# Reading an antibody interface with a DUF982 protein

The surface covered by this antibody Fv consists mainly of two helices and their connecting loop, on a DUF982 domain-containing protein from an unclassified Mesorhizobium.

Target sequence: MRSKRFRKPVVVQPGRIDRDRVVASVFDAADVLLHEWPRPHSPMRRRALEACLAVLRDQKPPRIARQAFVTAAKDARILLRDPG

Starting design: VH: EVQLVQSGAEVKKPGESLKISCKGSGYTPLIPYDGWVRQMPGKGLEWMGYIALNTGRTRYSEKFKVQVTISADKSISTAYLQWSSLKASDTAMYYCARNIEIDSLDDILAVWGQGTLVTVSS VL: DIVMTQTPLSLSVTPGQPASISCRSSQSLVGSDGNTYLHWYLQKPGQSPQLLIYEVSNRFSGVPDRFSGSGSGTDFTLKISRVEAEDVGVYYCMQKLGWRPTFGQGTKVEIK

Co-folded model of the target and the binder:
């Protein structure tokens, strides 16, 4: 099975003050996109979720989902740390 | 095809604990999650919470947050709904539902279990 | 939570006649992505709910084309062009704009 982990995790704060989420895998990213994303849903959220699905279908490497997630998190103003 | 099979009907007394189950078989979506829905006798549908099967992450409706515990065993594709101390007001039908992938979306609950009738009475 | 209000709560229809069910949300169900997160379910007597329509107007697989959905923003309609005996049950609208879905109260459809 191909790895679904990110080399470097991303940290976001999706909705609760003082609660960080460490996003270390495609599954963590999908959970945040599906179940913790700020409203209203954005085009960048949808693109990130599609990238996650592409990785889970073994069509793209995990870094593609990571990049799309970071872009969406910046757009939603929930990104705290991105070590790259 | 996807099927969700729930554990059988339960007759319990107030104060007893209970854990009911929902087991999936067949195709599993890439990001599976199970929702629990309550239907009190003669009433409508109430969403209780969900569990993401891959991560164990749960989210609860505020109404049910302290009333129940949702858990899962990913290795057997099974989610659970649990009460530590049942009340007569917990008498209801309980459904589980699982997402499927529709148009590249994973968050629409399309597959439902048959329901578990829980009766709590003296 | 987003409140979903259905009207009517009960509907008695002669076979072959149309039926229409309204659903109103307490806030817009349109995401900034342009999609609208409103779905319809049918619960037939003694059965589990089943998905009929997703995202306002898309029929789920296997749903007959006599079922159609429409609406925008906060006001939505489910129509059955010719009600058949197998269409009896309780119809629910449901929103999932965020992570917390909510259901309407249900509309019971019966045959006269």
């Amino acid at each position: 099975m191909r790895s679904k982990r990110f080399r470097k995790p991303v940290v976001v704060q999706p909705g609760r003050i003082d609660r960080d989420r460490v996003v270390a895998s495609v599954f963590d990213a999908a959970d945040v996109l599906l179940h913790e994303w700020p409203r209203p849903h954005s085009p960048m959220r949808r693109r990130a979720l599609e990238a996650c699905l592409a990785v889970l279908r073994d069509q793209k490497p995990p870094r593609i989902a990571r990049q799309a997630f970071v872009t969406a998190a910046k757009d939603a103003r929930i990104l705290l740390r991105d070590p790259g | 095809e996807v099927q969700l099979v729930q554990s059988g009907a339960e007759v319990k007394k107030p104060g007893e604990s209970l854990k009911i189950s929902c087991k999936g078989s067949g195709y599993t979506p890439l990001i599976p999650y199970d929702g629990w829905v309550r239907q009190m006798p003669g009433k409508g549908l109430e969403w209780m919470g969900y569990i993401a099967l891959n991560t164990g992450r749960t989210r609860y409706s505020e109404k049910f947050k302290v009333q129940v515990t949702i858990s899962a065993d990913k290795s057997i594709s099974t989610a659970y709904l649990q009460w530590s101390s049942l009340k007569a007001s917990d008498t209801a039908m309980y459904y589980c539902a699982r997402n499927i992938e529709i148009d590249s979306l994973d968050d629409i609950l399309a597959v439902w279990g048959q329901g578990t009738l829980v009766t709590v009475s003296s | 939570d987003i409140v979903m209000t259905q009207t009517p709560l009960s509907l008695s229809v002669t076979p072959g006649q149309p039926a229409s069910i309204s659903c109103r949300s307490s806030q817009s169900l349109v995401g900034s992505d342009g999609n609208t997160y409103l779905h319809w379910y049918l619960q037939k007597p003694g059965q589990s709910p089943q998905l009929l329509i997703y995202e306002v107007s898309n029929r789920f697989s296997g749903v007959p084309d006599r079922f159609s959905g429409s609406g925008s923003g906060t006001d939505f309609t489910l129509k059955i062009s010719r009600v058949e005996a197998e269409d009896v049950g309780v119809y629910y609208c449901m929103q999932k704009l965020g992570w917390r879905p909510t259901f309407g109260q249900g509309t019971k459809v019966e045959i006269k």

All structures, and the effects of every substitution, are computed rather than measured. Numbering runs sequentially along each chain, and residues not marked heavy-chain or light-chain belong to the target. Each design is compared with the template, the best design so far.

## 1. Heavy-chain D106L

Could heavy-chain D106L boost binding? Yes, a large boost is predicted, and this becomes the template. The aspartate, in CDR-H3, only grazes target L34, whereas leucine rests against L34 and L53. A nonpolar side chain probably suits these helix leucines better than a charge. Heavy-chain E101 also gains a salt bridge to target R57.

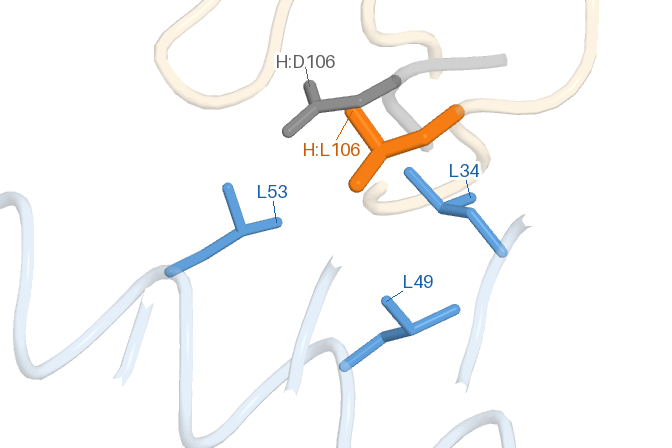
Heavy-chain D106L beside L34, L49 and L53, with the old side chain gray, the new one orange and target residues blue. In every panel, a dashed line is a polar contact in that particular model; the text counts only contacts that most of the models share.

## 2. Heavy-chain Y50K, light-chain L97V

After heavy-chain Y50K and light-chain L97V, does the antibody bind more or less avidly? Far less avidly, by prediction. In the template, the tyrosine lies against H35, while the leucine contacts P40 and hydrogen-bonds to H41 through its backbone. The variant cannot be placed reliably, so its contacts offer no explanation.

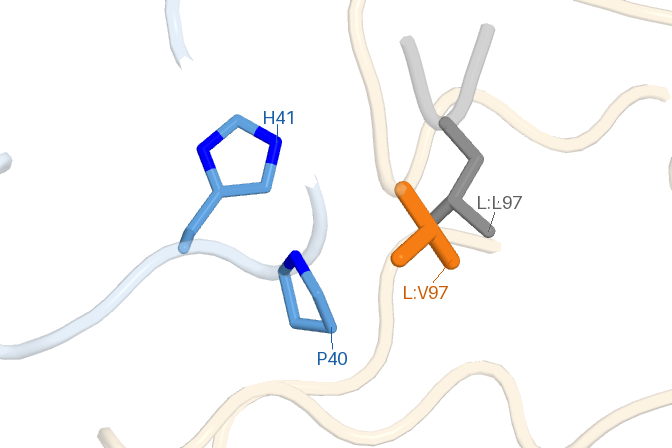
Light-chain L97V with target P40 and H41.

## 3. Heavy-chain L106G, light-chain G31L

Are heavy-chain L106G and light-chain G31L a gain-of-affinity pair? No, predicted affinity falls sharply, and no dependable binding arrangement emerges. The first removes the side chain covering L34 and L53, and the second adds bulk near P40 and H41. Either could be responsible.

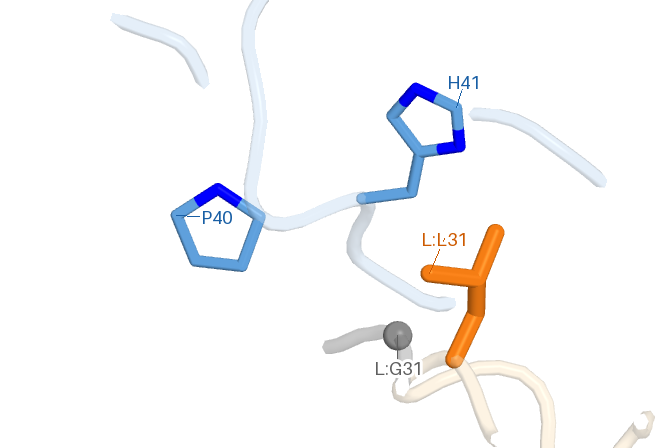
Light-chain G31L with target P40 and H41.

## 4. Heavy-chain E101D

Would the antibody bind better or worse after heavy-chain E101D? Worse, as modelled. Glutamate contacts L53 and forms a salt bridge with target R57, but aspartate scarcely reaches either, apparently too short in this template. Heavy-chain L105 also loses contact with R46.

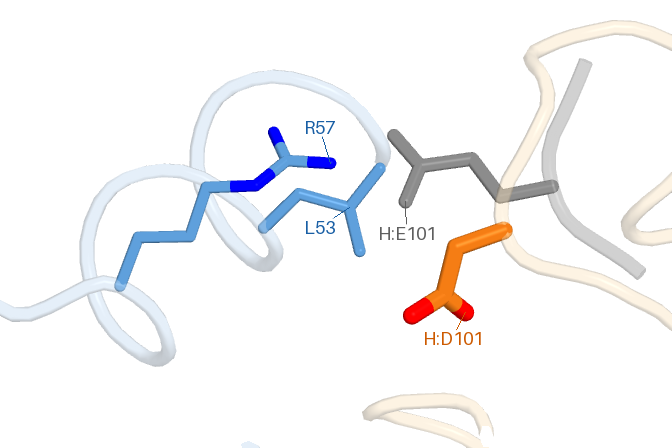
Heavy-chain E101D with target L53 and R57.

## 5. Heavy-chain N54W

Could heavy-chain N54W strengthen binding? No, it is expected to reduce it. Both side chains meet F27 from CDR-H2, but with tryptophan the antibody loses packing contacts at L53, R46 and S42, despite gaining a hydrogen bond to H41. The ring may disturb how the antibody sits.

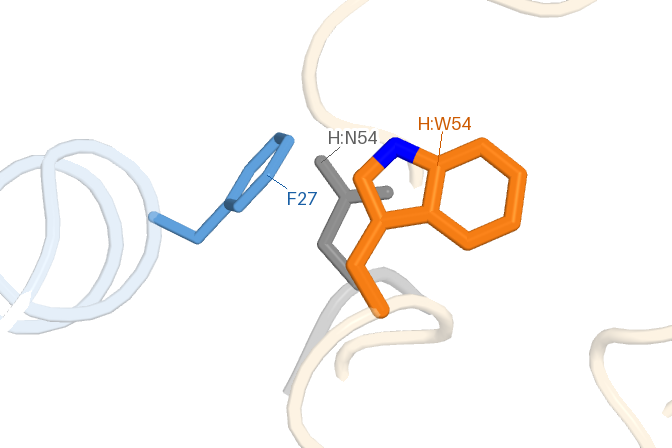
Heavy-chain N54W with target F27.

## 6. Heavy-chain D103V, light-chain N35Y

After heavy-chain D103V and light-chain N35Y, is binding more or less avid? More avid, by prediction, and both join the template. The old residues only brush R46. Now valine nestles against L49 and E50, and tyrosine lies against R46. Heavy-chain Y33 gains hydrogen bonds to D31, though its neighbors lose some packing. Better coverage of the second helix may explain the gain, but neither substitution is isolated.

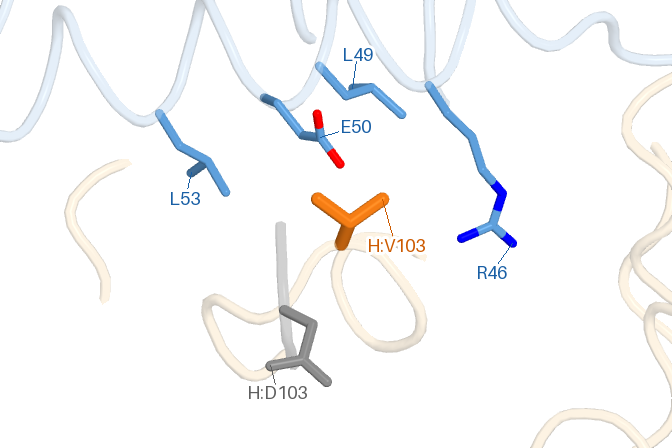
Heavy-chain D103V with target R46, L49, E50 and L53, the old binder overlaid on the new pose.

## 7. Light-chain S32V and D33S

Do light-chain S32V and D33S bring a gain in affinity? No, computed affinity drops steeply. Both CDR-L1 positions lose their hydrogen bonds to H41, and the aspartate's salt bridge to R46 disappears, leaving them only contacts with P40 and P43. The pair seems to loosen the hold on the target's loop.

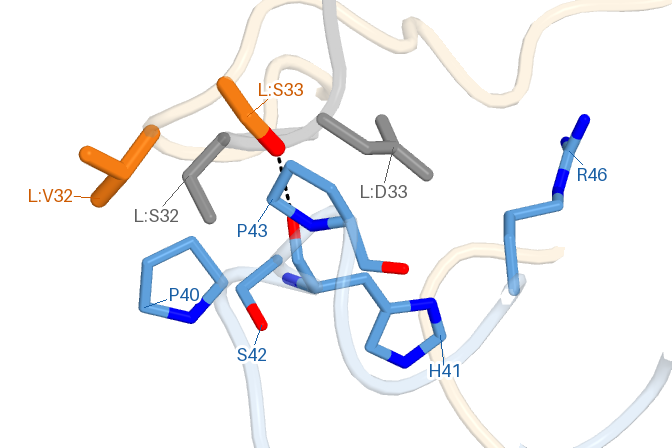
Light-chain S32V and D33S with target P40, H41, S42, P43 and R46.

## 8. Heavy-chain S104E and D107T

Would binding be better or worse after heavy-chain S104E and D107T? Much worse, the prediction says. Serine hydrogen-bonds to R46, which glutamate hardly touches despite its complementary charge. Threonine keeps the aspartate's contact with L34 but loses its salt bridge to R45. These losses probably contribute, as may the broken bonds between heavy-chain Y33 and target D31.

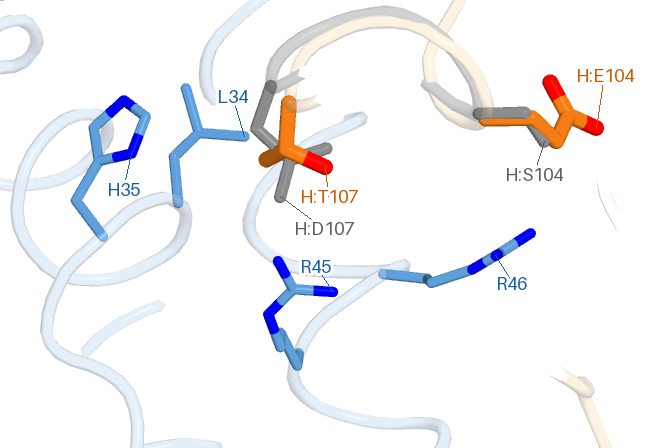
Heavy-chain S104E and D107T with target L34, H35, R45 and R46.

## 9. Heavy-chain N54D and R57K

Could heavy-chain N54D and R57K boost binding? No, a large reduction is predicted. Direct contacts explain little: aspartate still meets F27, and lysine keeps the salt bridge to E36, though it no longer packs against R21. Heavy-chain Y33 and T55 each lose a hydrogen bond to target D31, perhaps because another acid nearby is unfavorable.

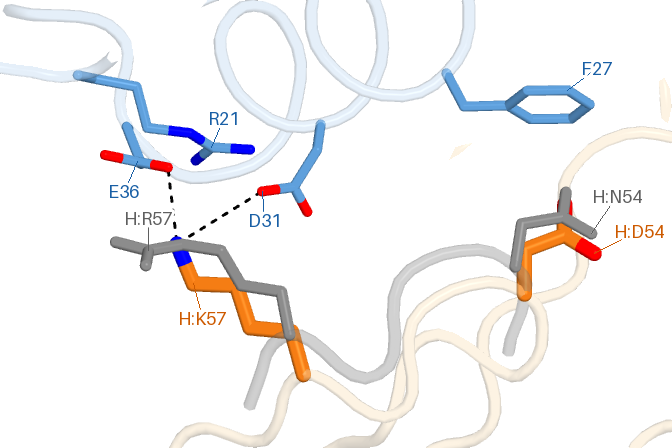
Heavy-chain N54D and R57K with target R21, F27, D31 and E36.

## 10. Light-chain E55R

After light-chain E55R, does the antibody bind more or less avidly? Far less avidly, as computed. The CDR-L2 glutamate forms a salt bridge with R46, while arginine finds no lasting contact. Reversing the charge likely turns attraction into repulsion.

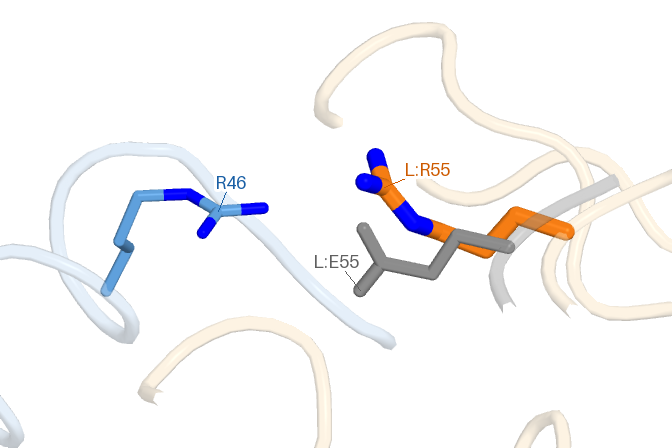
Light-chain E55R with target R46.

## 11. Light-chain S32Q

Is light-chain S32Q a gain-of-affinity substitution? No, predicted affinity is about unchanged, and the template stays. Glutamine loses serine's side-chain hydrogen bond to H41 but keeps the bond between the backbones and the contact with P40. The hydroxyl therefore looks dispensable.

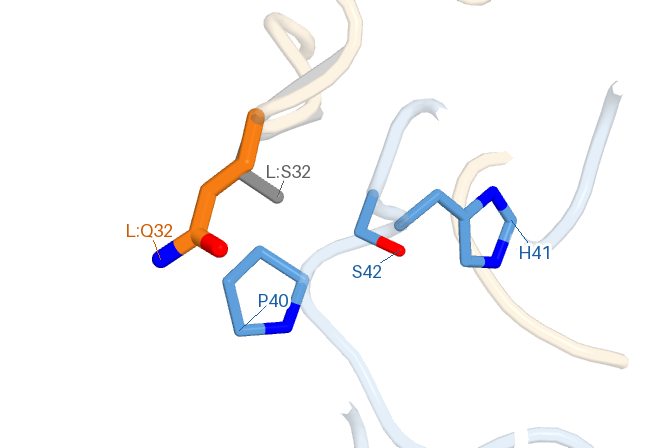
Light-chain S32Q with target P40, H41 and S42.

## 12. Heavy-chain I31V

Would the antibody bind better or worse after heavy-chain I31V? Far worse, by prediction. Isoleucine in CDR-H1 presses against F27 and L56, while valine merely skims them, along with A30 and L34. Being one carbon smaller, it probably underfills this nonpolar patch.

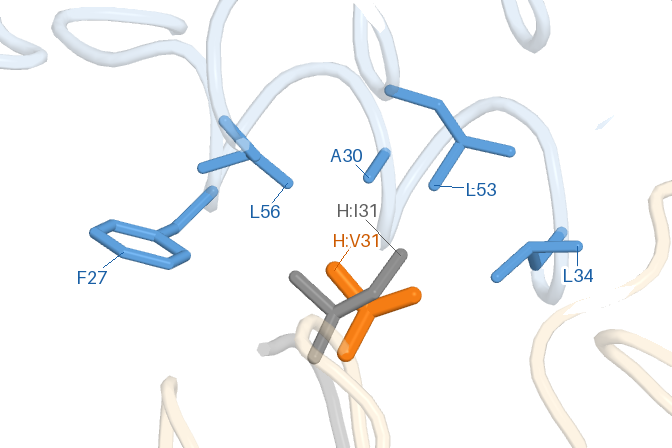
Heavy-chain I31V with target F27, A30, L34, L53 and L56.

## 13. Heavy-chain A52S and E101D

Could heavy-chain A52S and E101D boost binding? Yes, they are predicted to, and both enter the template. Alanine hardly reaches D31, whereas serine hydrogen-bonds to it. Aspartate keeps the backbone hydrogen bond that glutamate makes to target R57 in this template, and adds contact with L53. Its poor showing in design 4 points toward the serine, but the template has since changed, so the credit is uncertain.

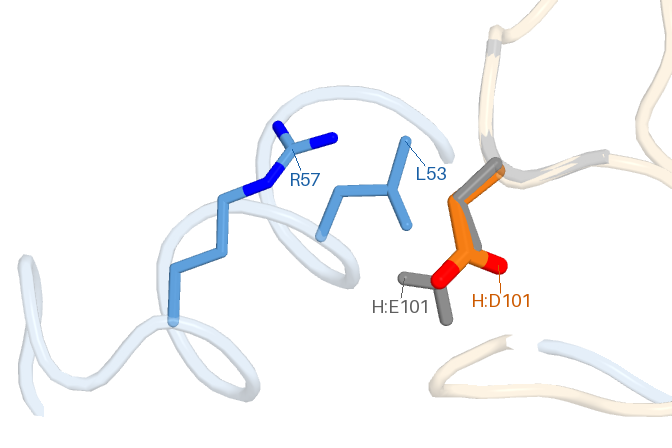
Heavy-chain E101D with target L53 and R57.

## 14. Heavy-chain Y33G and R59T

After heavy-chain Y33G and R59T, is binding more or less avid? Much less avid, as modelled. Tyrosine hydrogen-bonds to D31 and covers L34 and H35, while arginine bonds to the H35 backbone. Neither replacement holds a stable contact, and the antibody shifts, suggesting lost anchorage on the first helix.

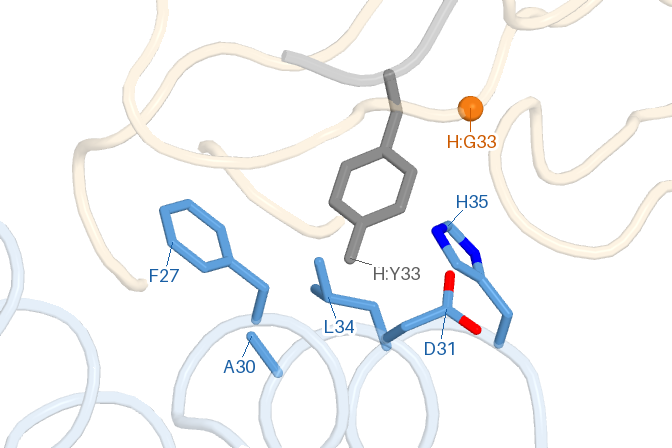
Heavy-chain Y33G with target F27, A30, D31, L34 and H35.

## 15. Heavy-chain T55I, light-chain L97E

Are heavy-chain T55I and light-chain L97E a gain-of-affinity pair? No, they reduce predicted affinity. Isoleucine still contacts F27 and D31 but lacks threonine's hydrogen bond to D31. Glutamate, like leucine, contacts R39 and H41, and adds a salt bridge to R39. The missing hydroxyl may outweigh that bridge, though the two effects cannot be separated.

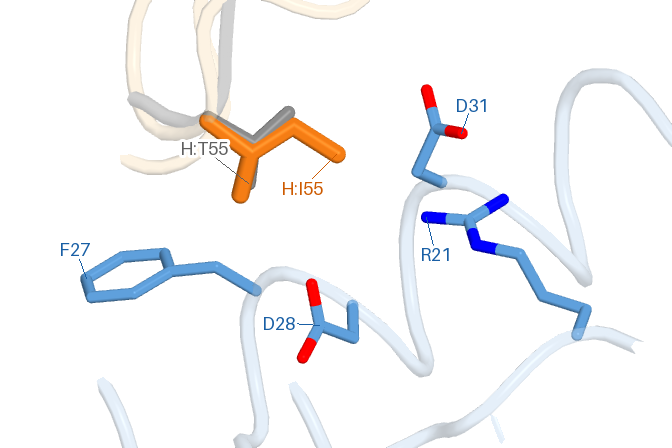
Heavy-chain T55I with target R21, F27, D28 and D31.

## 16. Heavy-chain V103D, light-chain Y35N

Would binding be better or worse after heavy-chain V103D and light-chain Y35N? It is expected to be far worse. Undoing design 6 removes their packing against L49, E50 and R46 and leaves only glancing contacts, which supports the pair's value in a second setting.

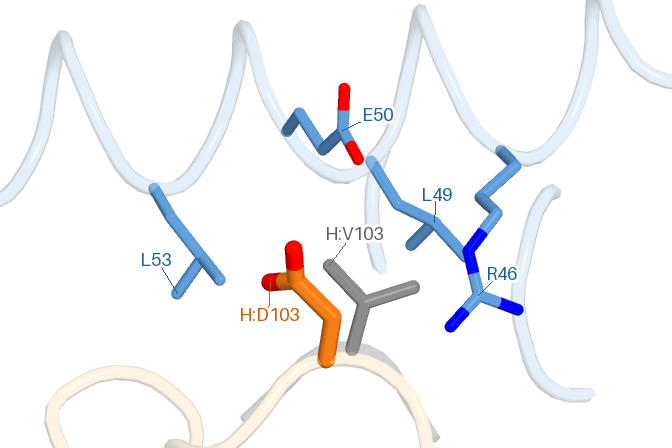
Heavy-chain V103D with target R46, L49, E50 and L53.

## 17. Heavy-chain N54F

Could heavy-chain N54F strengthen binding? No, a large loss is predicted. Asparagine rests against F27, but the phenylalanine variant has no trustworthy placement, so the cause is unclear. Size alone cannot explain it, since the larger tryptophan costs less in an earlier template.

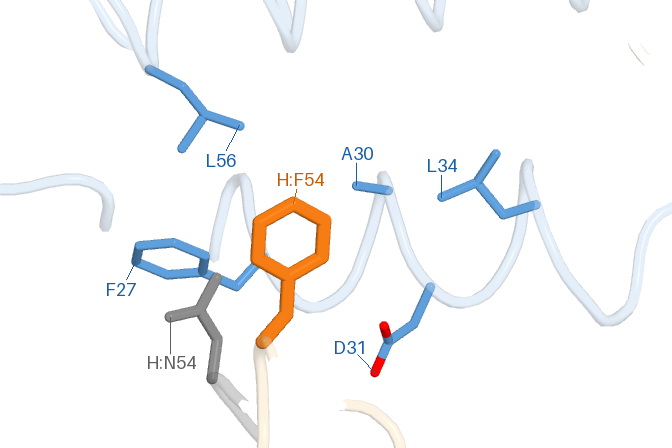
Heavy-chain N54F with target F27, A30, D31, L34 and L56.

## What does this target want from a binder?

Design 13 is the best overall and is predicted to bind far better than the start. It carries heavy-chain A52S, E101D, D103V and D106L, plus light-chain N35Y.

Final design: VH: EVQLVQSGAEVKKPGESLKISCKGSGYTPLIPYDGWVRQMPGKGLEWMGYISLNTGRTRYSEKFKVQVTISADKSISTAYLQWSSLKASDTAMYYCARNIDIVSLLDILAVWGQGTLVTVSS VL: DIVMTQTPLSLSVTPGQPASISCRSSQSLVGSDGYTYLHWYLQKPGQSPQLLIYEVSNRFSGVPDRFSGSGSGTDFTLKISRVEAEDVGVYYCMQKLGWRPTFGQGTKVEIK

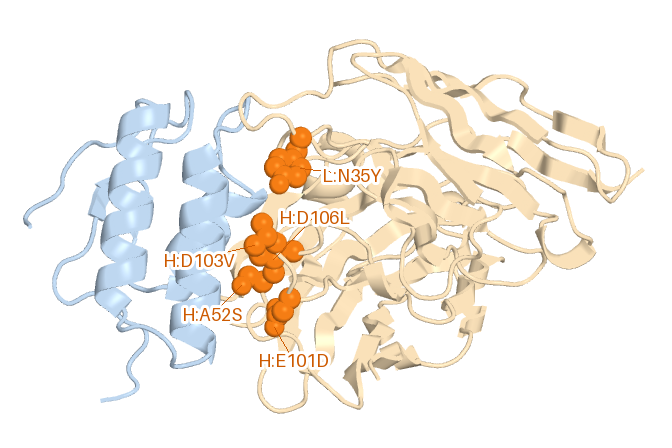
The final complex, with the target pale blue, the binder pale orange and side chains that differ from the start as orange spheres.

The predictions favor nonpolar side chains against the helices' hydrophobic residues, most clearly heavy-chain I31 and L106, along with heavy-chain V103 paired with light-chain Y35. Around target D31 they favor hydroxyl groups, supplied by heavy-chain Y33, S52 and T55. Target R45 and R46 suit acidic partners: light-chain E55, and probably light-chain D33 and heavy-chain D107. At target H41, backbone pairing appears to matter more than the hydroxyl of light-chain S32.

They argue against shrinking heavy-chain I31, replacing heavy-chain N54 with an aromatic residue, stripping hydrogen-bond donors from around target D31, or facing target R46 with a positive charge.